# A nanobody against a GNAT family protein from Paenibacillaceae

The surface this nanobody covers consists of a largely hydrophobic helix, the edge of a neighbouring strand, and the loops beside them. It belongs to a GNAT family protein from Paenibacillaceae, and the sequence used may be one domain of that protein.

Target sequence: MLGQGYGREALSLLQKFAFETLNLNRLELEVYDFNERGRRCYASCGFKEEGRLRQKMFKNGKYCDVIVMSVLAEEYRANQK

Starting nanobody: QVQLQESGGGSVQAGGSLKLSCAASGRTFSIYLMGWFRQAPGQDREFVATIDRDGKTYYADSVKGRFTISRDNAKNTGYLQMNSLKPEDTAVYYCAALTSGGGGSNYLRLYWGQGTQVTVSS

Predicted complex (target, then binder):
């Protein structure tokens, strides 16, 4: 089932609050490298991969990377149709 | 760096009430927005309610009049009082927070909790 992501509508509302209500310049988050659904969901909402923290987390018997993703205010405004 | 822990979920009969809590912990941070989102099996996560630092609240139409969001800034804890529960309120409820990372300016970080199950029986 494809309904187990973070929800694009939910992420859009949070972005609107950050950029329109609080007028901040940047919104960022972290996601595990193996969480492909989360990474695709964030990307579809305009978040861009900004960095990779190598082997920062130990999960399920192995080390994994942490992906830092972000969206800037100017990118948010450009994506508003 | 910031961790959100939900509590207060459980099973209740239709018409009943539950109160969810979301405790934020971690290194130096300020919480600009706390919110609740929910996800039923096979569906996307949907907005339920948010509350900002000044106490201004926003609600999804489906929960207006039944749910009340609040926060205790001193405890870095948010609450969701859920009254008049219906079977369609059954979902995993996730806390979300937009926080500052301390000394950084002009940016926020988004954190999600791990979720708490709410089940409403008819």
């Amino acid at each position: 089932m494809l309904g187990q992501g973070y929800g694009r509508e939910a992420l859009s509302l949070l972005q609107k609050f950050a950029f329109e209500t609080l007028n901040l310049n940047r919104l960022e988050l972290e996601v595990y490298d193996f969480n492909e659904r989360g990474r695709r969901c964030y990307a579809s909402c305009g978040f861009k991969e900004e960095g990779r923290l190598r082997q920062k987390m130990f999960k399920n018997g192995k080390y994994c990377d942490v992906i830092v993703m972000s969206v800037l205010a100017e990118e948010y405004r450009a994506n508003q149709k | 760096q910031v961790q959100l822990q939900e509590s207060g979920g459980g099973s209740v009969q239709a018409g009943g009430s539950l109160k969810l809590s979301c405790a934020a912990s971690g290194r130096t941070f300020s919480i600009y927005l706390m919110g609740w989102f929910r996800q039923a099996p096979g569906q996307d996560r949907e907005f339920v309610a948010t509350i900002d630092r000044d106490g201004k609240t926003y609600y999804a139409d489906s929960v207006k009049g039944r749910f009340t969001i609040s926060r205790d800034n001193a405890k870095n804890t948010g609450y969701l009082q859920m009254n008049s529960l219906k079977p369609e309120d059954t979902a995993v409820y996730y806390c979300a927070a937009l926080t500052s990372g301390g000394g950084g300016s002009n940016y926020l970080r988004l954190y999600w909790g791990q979720g708490t199950q709410v089940t409403v029986s008819s």

Residues are numbered sequentially along each chain, without an antibody numbering scheme. All structures and binding outcomes here are computed predictions, and none comes from a laboratory measurement.

At the start, the binder's CDR3 loop lies along the target strand, with Asn106, Leu108 and Leu110 making backbone hydrogen bonds to target Asn25, Arg26 and Glu28. Binder Tyr32 in CDR1 and Asp52 in CDR2 touch target Leu22 and Phe17, respectively, while framework residues cover the nearby helix and the loop before it. Every mutation is in the binder. Each mutant is built on and compared with the best design so far, called the incumbent.

## CDR3 and the target strand

The first mutant combines Tyr32Ser, Tyr107Leu and Leu110Tyr, and predicted affinity decreases sharply. Originally, binder Tyr107 lies against target Arg26 and Glu28, and Leu110 against target Leu14 and Leu29. The mutant has no reliable modelled pose, so its contacts are unknown. A bulky tyrosine may fit poorly at 110, but the other mutations also remove aromatic rings from the interface.

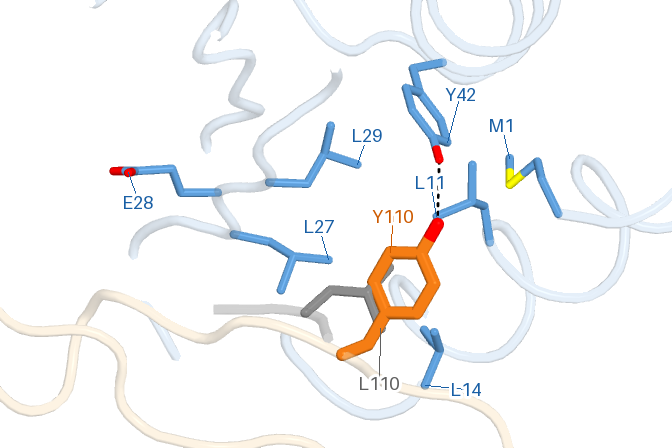
Leu110Tyr near target Leu14 and Leu29, with the old side chain gray, the new one orange and target residues blue. Only one of the repeated predictions is pictured each time, with dashes for its possible hydrogen bonds; the description keeps to bonds found in a majority of the models.

With Asp54Asn, Asn106Asp and Arg109His, computed binding goes up, and this mutant becomes the incumbent. Binder Asp106 keeps the backbone bonds and adds packing against target Leu24 and Asn25. His109 trades arginine's salt bridge to target Glu28 for a hydrogen bond and also touches target Leu29 and Glu30, suggesting that the shorter ring sits well along the strand. Position 54 makes no lasting contact in either form. Elsewhere, binder Leu98 in CDR3 meets target Leu14 and Phe17, and framework Trp112 hydrogen-bonds to target Tyr42. The gain cannot be assigned to any single mutation.

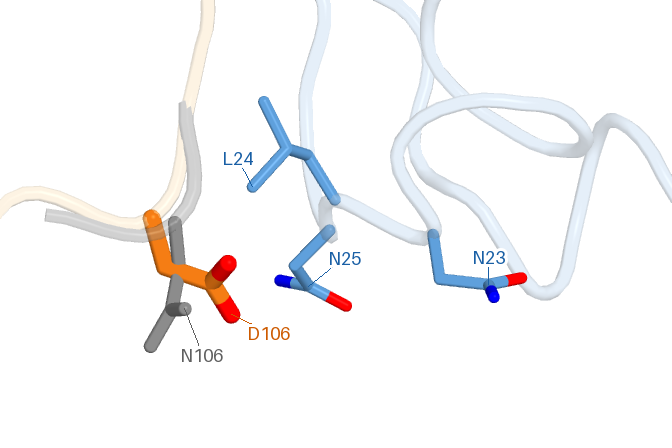
Asn106Asp beside target Asn23, Leu24 and Asn25.

Tyr32Trp with Leu110Met is predicted to be very harmful. Binder Trp32 still touches target Leu22, and Met110 keeps leucine's contacts while reaching target Leu11 and Leu27. However, binder Leu98 loses target Phe17, and Asp106 loses its packing on target Leu24 and Asn25. The bulkier ring or the longer chain may unsettle its neighbours, so extra contacts at one position need not help the whole.

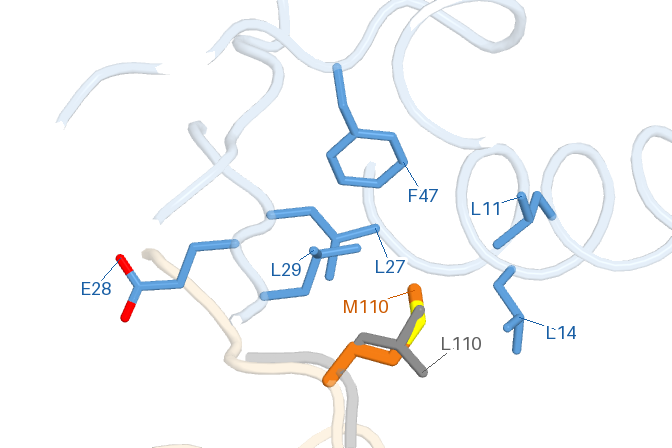
Leu110Met among target Leu11, Leu14, Leu27 and Leu29.

## Facing the helix at target Leu14 and Phe17

The mutant carrying Leu33Tyr, Leu98Pro and Leu110Ile underperforms badly in silico. In the incumbent, these binder leucines together cover target Leu14, Phe17 and Leu29; the mutant cannot be placed with confidence. Proline restricts the backbone, isoleucine branches closer to it, and tyrosine adds bulk, any of which could disturb the fit.

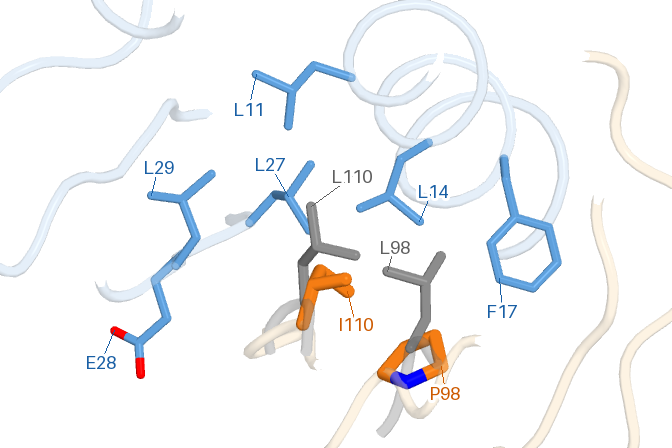
Leu110Ile and Leu98Pro with target Leu14, Phe17 and Leu29.

Computed binding goes down steeply for Asp52Tyr, Leu98Ser and Leu110Asn, and no trustworthy pose emerges. The binder loses leucines that covered target Leu14, while a large ring replaces the aspartate beside target Phe17. Serine and asparagine seem poor substitutes here, because a hydrophobic surface offers little to repay the water they must shed.

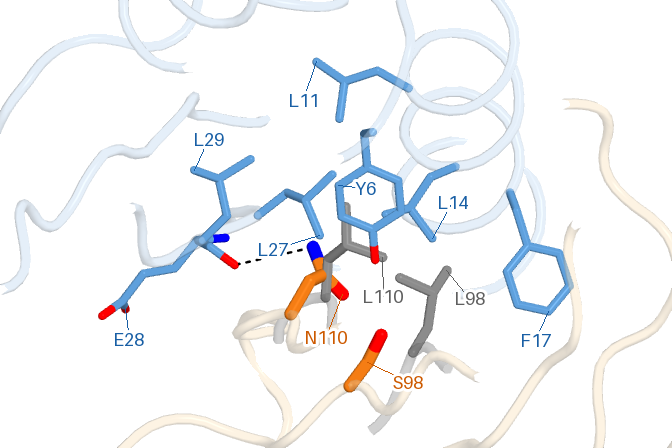
Leu110Asn and Leu98Ser near target Leu14, Phe17 and Leu29.

Leu98Thr, Asp106Glu and Leu110Ala together bring a large decrease in predicted affinity. The binding arrangement is again uncertain. Threonine and alanine probably cannot fill the space the leucines occupied against target Leu14, and the longer glutamate may not reproduce aspartate's fit against target Leu24 and Asn25.

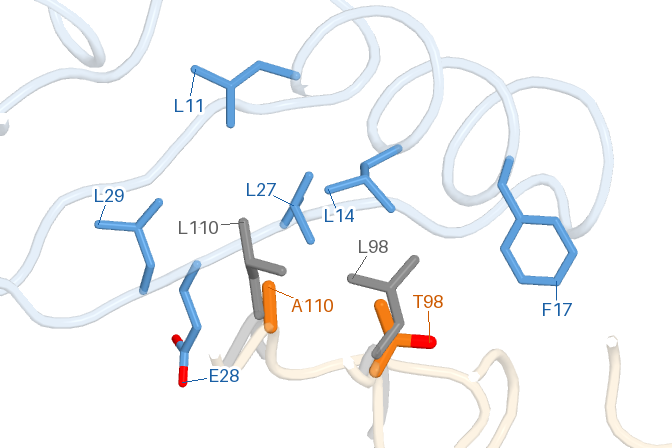
Leu110Ala and Leu98Thr, laid onto the incumbent's pose, near target Leu14, Phe17 and Leu29.

## Around target Leu22 and Arg26

Pairing Tyr32Ala with Tyr107Met is predicted to be harmful. Binder Ala32 only grazes target Leu22, where tyrosine packed against it. Met107 retains contact with target Arg26 and Glu28, though a flexible chain may cover them less well than a flat ring. Either change could account for the decline.

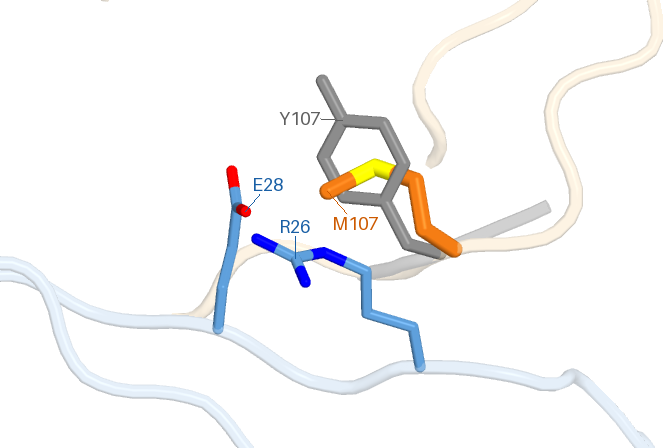
Tyr107Met alongside target Arg26 and Glu28.

For Leu33Gln, Tyr107Ser and Leu108Thr, predicted affinity decreases greatly. In the incumbent, binder Leu33 meets target Phe17, Tyr107 covers target Arg26 and Glu28, and Leu108 reaches target Ala18 and Leu24. The mutant has no dependable pose, plausibly because polar side chains replace so much of this packing surface.

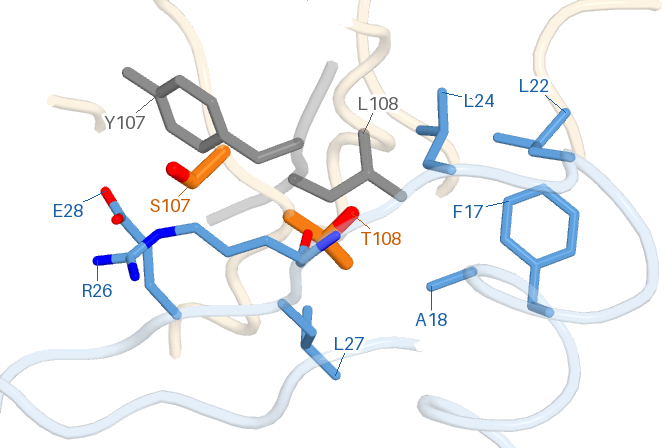
Leu108Thr and Tyr107Ser, laid onto the incumbent's pose, near target Ala18, Leu24, Arg26 and Glu28.

The Leu98Ile and Leu108Lys mutant underperforms the incumbent in silico. Binder Ile98 touches target Leu27 in place of Leu14 and Phe17. Lys108 keeps target Leu24 and the backbone bond to Glu28, but loses Ala18 and the bond to Arg26. Binder Phe47, Thr50 and Tyr58 now meet target Phe17, while binder residues 32, 52 and 106 lose contacts. This suggests a shifted interface, perhaps because a charged lysine sits awkwardly in a hydrophobic site.

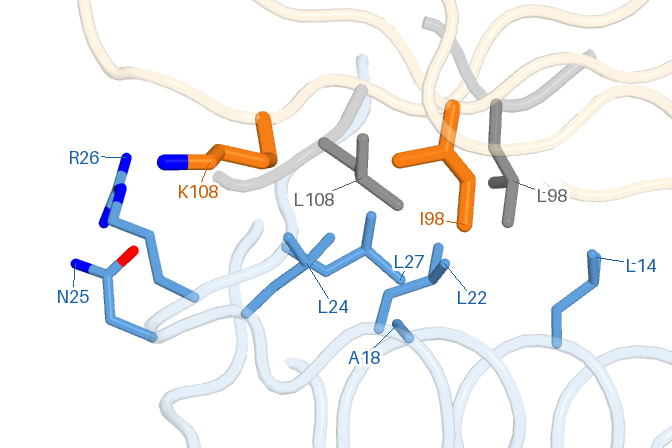
Leu108Lys and Leu98Ile near target Leu14, Ala18, Leu24 and Leu27.

Predicted affinity increases with Tyr32Met and Gly103Pro, and both are carried forward in the new incumbent. Binder Met32 preserves the contact with target Leu22. Binder Leu108 extends its packing to target Phe17 and Leu22, and Asp106 gains a hydrogen bond to the backbone of target Asn25. Position 103 has no stable target contact before or after. Proline may stiffen CDR3, or the slimmer methionine may make room for Leu108, but their effects are not separated.

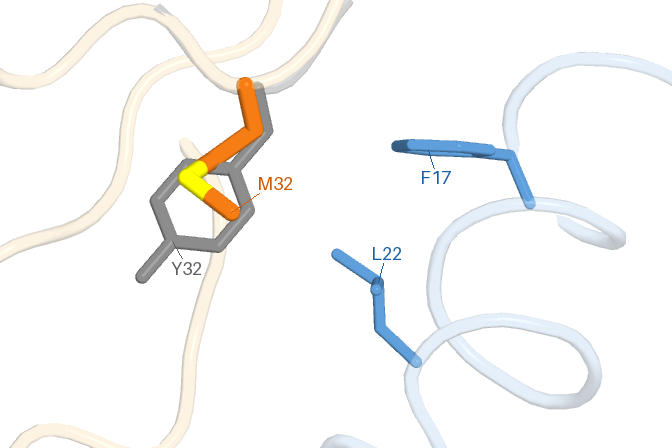
Tyr32Met next to target Phe17 and Leu22.

## The target loop at Asn25 and the adjoining strand

Met32Leu plus Asp106Ile sends computed binding far down. Binder Leu32 still meets target Leu22. Ile106 keeps the backbone pairing but loses the packing on target Leu24 and Asn25, along with aspartate's hydrogen bond to the Asn25 backbone, which an isoleucine side chain cannot make. Binder Asp52 and Leu108 also leave target Phe17. Backbone pairing alone appears insufficient to preserve the fit.

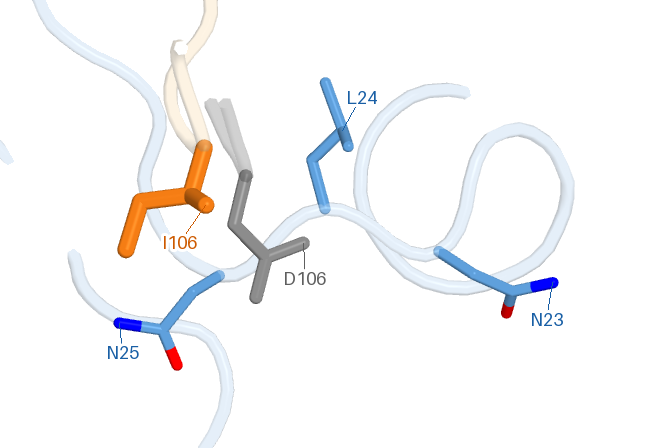
Asp106Ile beside target Asn23, Leu24 and Asn25.

The combination of Tyr107Met and Leu110Gly is predicted to be severely harmful, and its pose is unresolved. Glycine removes the side chain that met target Leu14 and Leu29 and loosens the binder's backbone where it paired with target Glu28. Met107 allowed a defined pose in an earlier mutant, which casts suspicion on glycine, although the backgrounds differ.

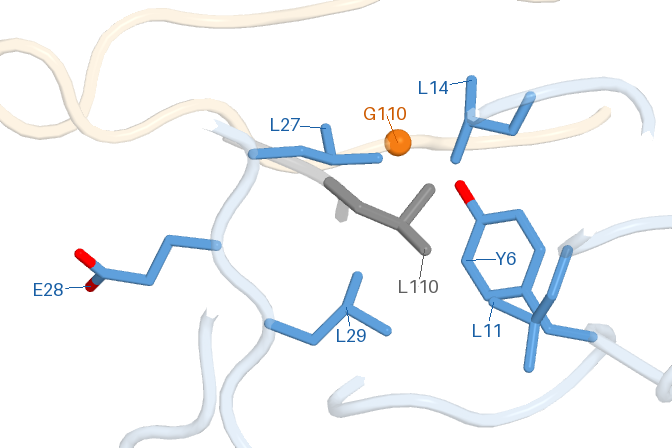
Leu110Gly near target Leu14, Glu28 and Leu29.

Asp106Ser with Tyr107His underperforms by a wide margin in silico. Binder His107 still lies on target Arg26 and Glu28, but Ser106 retains only the backbone bonds, and Leu108 loses target Phe17. Serine is polar yet may be too short to engage the target loop as aspartate does; the smaller ring at 107 may also contribute.

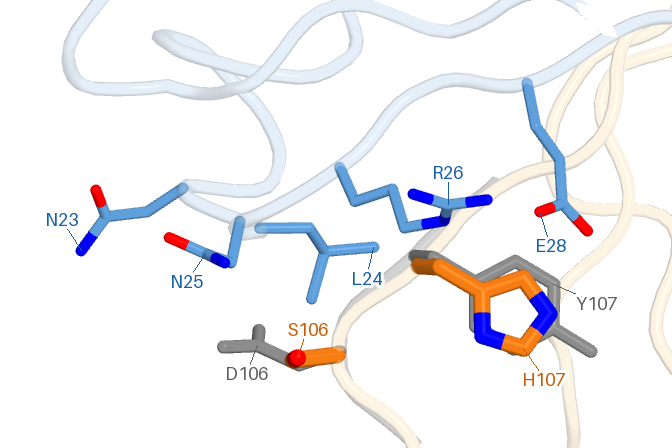
Asp106Ser and Tyr107His along target Leu24, Asn25, Arg26 and Glu28.

## Between helix and strand

When Leu33Phe accompanies Leu110Ala, predicted affinity decreases drastically. No convincing pose is available to show the new contacts. Alanine would probably leave a gap against target Leu14 and Leu29, and a larger ring at binder position 33, beside target Phe17, does not make up for it.

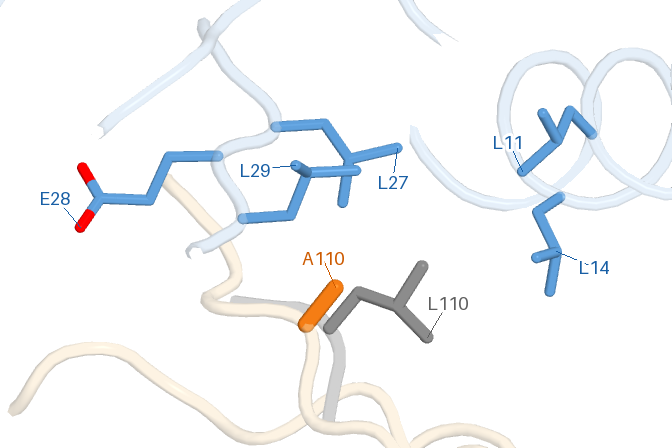
Leu110Ala facing target Leu14, Leu27 and Leu29.

Computed binding drops heavily with Asp106Ala, Leu108Ser and Leu110Ile. All the mutated positions keep their backbone pairing, and binder Ile110 even adds target Leu27 to leucine's contacts. Yet Ala106 loses aspartate's other interactions, and Ser108 gives up the packing on target Phe17, Ala18, Leu22 and Leu24. Binder Thr50 replaces Asp52 against target Phe17. The emptied hydrophobic site at 108 is a likely contributor.

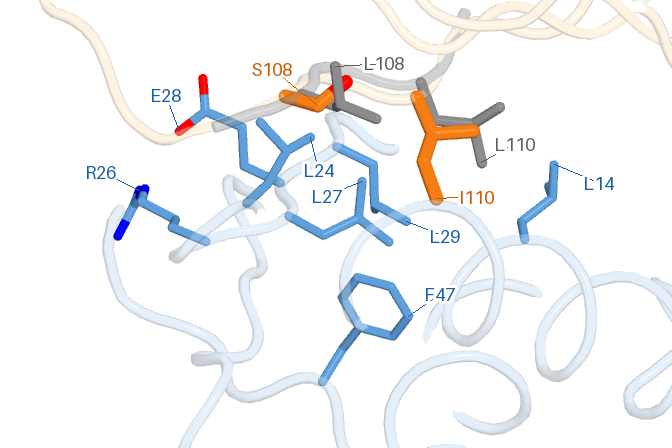
Leu108Ser and Leu110Ile with target Leu14, Leu24, Leu27 and Leu29.

Leu33Phe together with Leu110Asp is predicted to be highly harmful. Binder Phe33 touches target Leu14 as well as Phe17. Asp110 still contacts target Leu29 but abandons Leu14 and the backbone bond to Glu28, instead hydrogen-bonding to target Tyr6 and the Glu30 backbone. Binder His109 also bonds to target Glu30. In the framework, Phe37 exchanges target Leu14 for Tyr6, and Gln39 and Asp44 lose target Gly5 and Gly7. The binder seems to shift, possibly to find polar partners for the new charge.

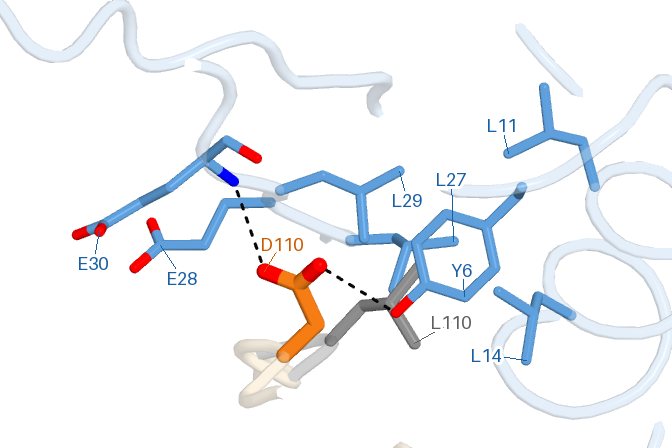
Leu110Asp near target Tyr6, Leu14, Leu29 and Glu30.

## The rim at target Leu22 and Asn25

The mutant with Met32Glu and Asp106Asn outperforms the incumbent in silico and replaces it. Binder Glu32 touches target Phe17 as well as Leu22, presumably through the hydrocarbon part of its side chain. Asn106, the starting residue, keeps the backbone pairing and the packing on target Asn25, but loses target Leu24 and the extra hydrogen bond. With contacts both gained and lost, the structure does not fully explain the improvement.

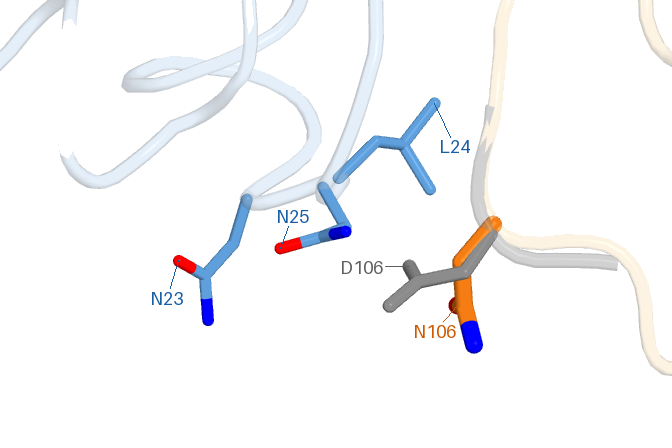
Asp106Asn beside target Asn23, Leu24 and Asn25.

## What the target wants from a binder

That mutant is the best design overall, with a confidently modelled interface and predicted affinity far above that of the starting nanobody. Its net mutations are Tyr32Glu, Asp54Asn, Gly103Pro and Arg109His.

Final nanobody: QVQLQESGGGSVQAGGSLKLSCAASGRTFSIELMGWFRQAPGQDREFVATIDRNGKTYYADSVKGRFTISRDNAKNTGYLQMNSLKPEDTAVYYCAALTSGGPGSNYLHLYWGQGTQVTVSS

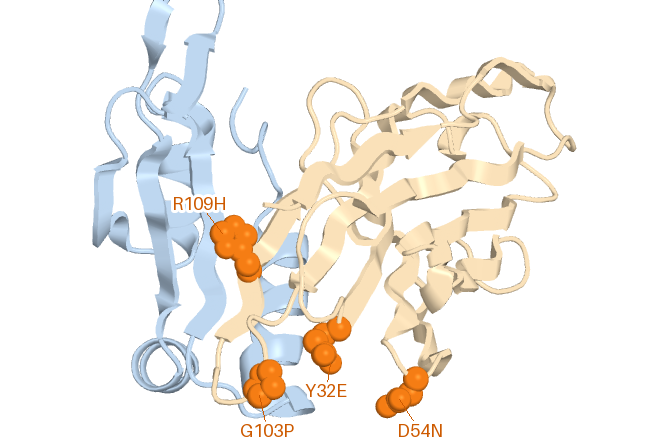
The final complex, with the target pale blue, the binder pale orange and side chains that differ from the start as orange spheres.

The predictions favor a CDR3 that pairs its backbone with target Asn25, Arg26 and Glu28 while packing leucines against the hydrophobic surface alongside. Binder Leu110 meets target Leu14 and Leu29; Leu108 meets target Phe17, Ala18, Leu22 and Leu24; and Leu33 and Leu98 cover target Phe17. Every mutant replacing one of these leucines fares worse, even with isoleucine or methionine, although no mutation was tested alone.

Along the strand, the favored binder residues are a compact polar asparagine or aspartate at 106, tyrosine at 107 over target Arg26 and Glu28, and histidine at 109 to hydrogen-bond with target Glu28. At position 32, the better designs place a flexible, unbranched methionine or glutamate against target Leu22. They also retain Asn54 and Pro103, whose contributions remain unproven, and the framework contacts of Phe37, Phe47 and Trp112.

The predictions argue against shrinking the interface leucines, replacing them with bulky rings, or putting polar and charged groups in their place. They also discourage trading the established packing and backbone pairing for new contacts elsewhere.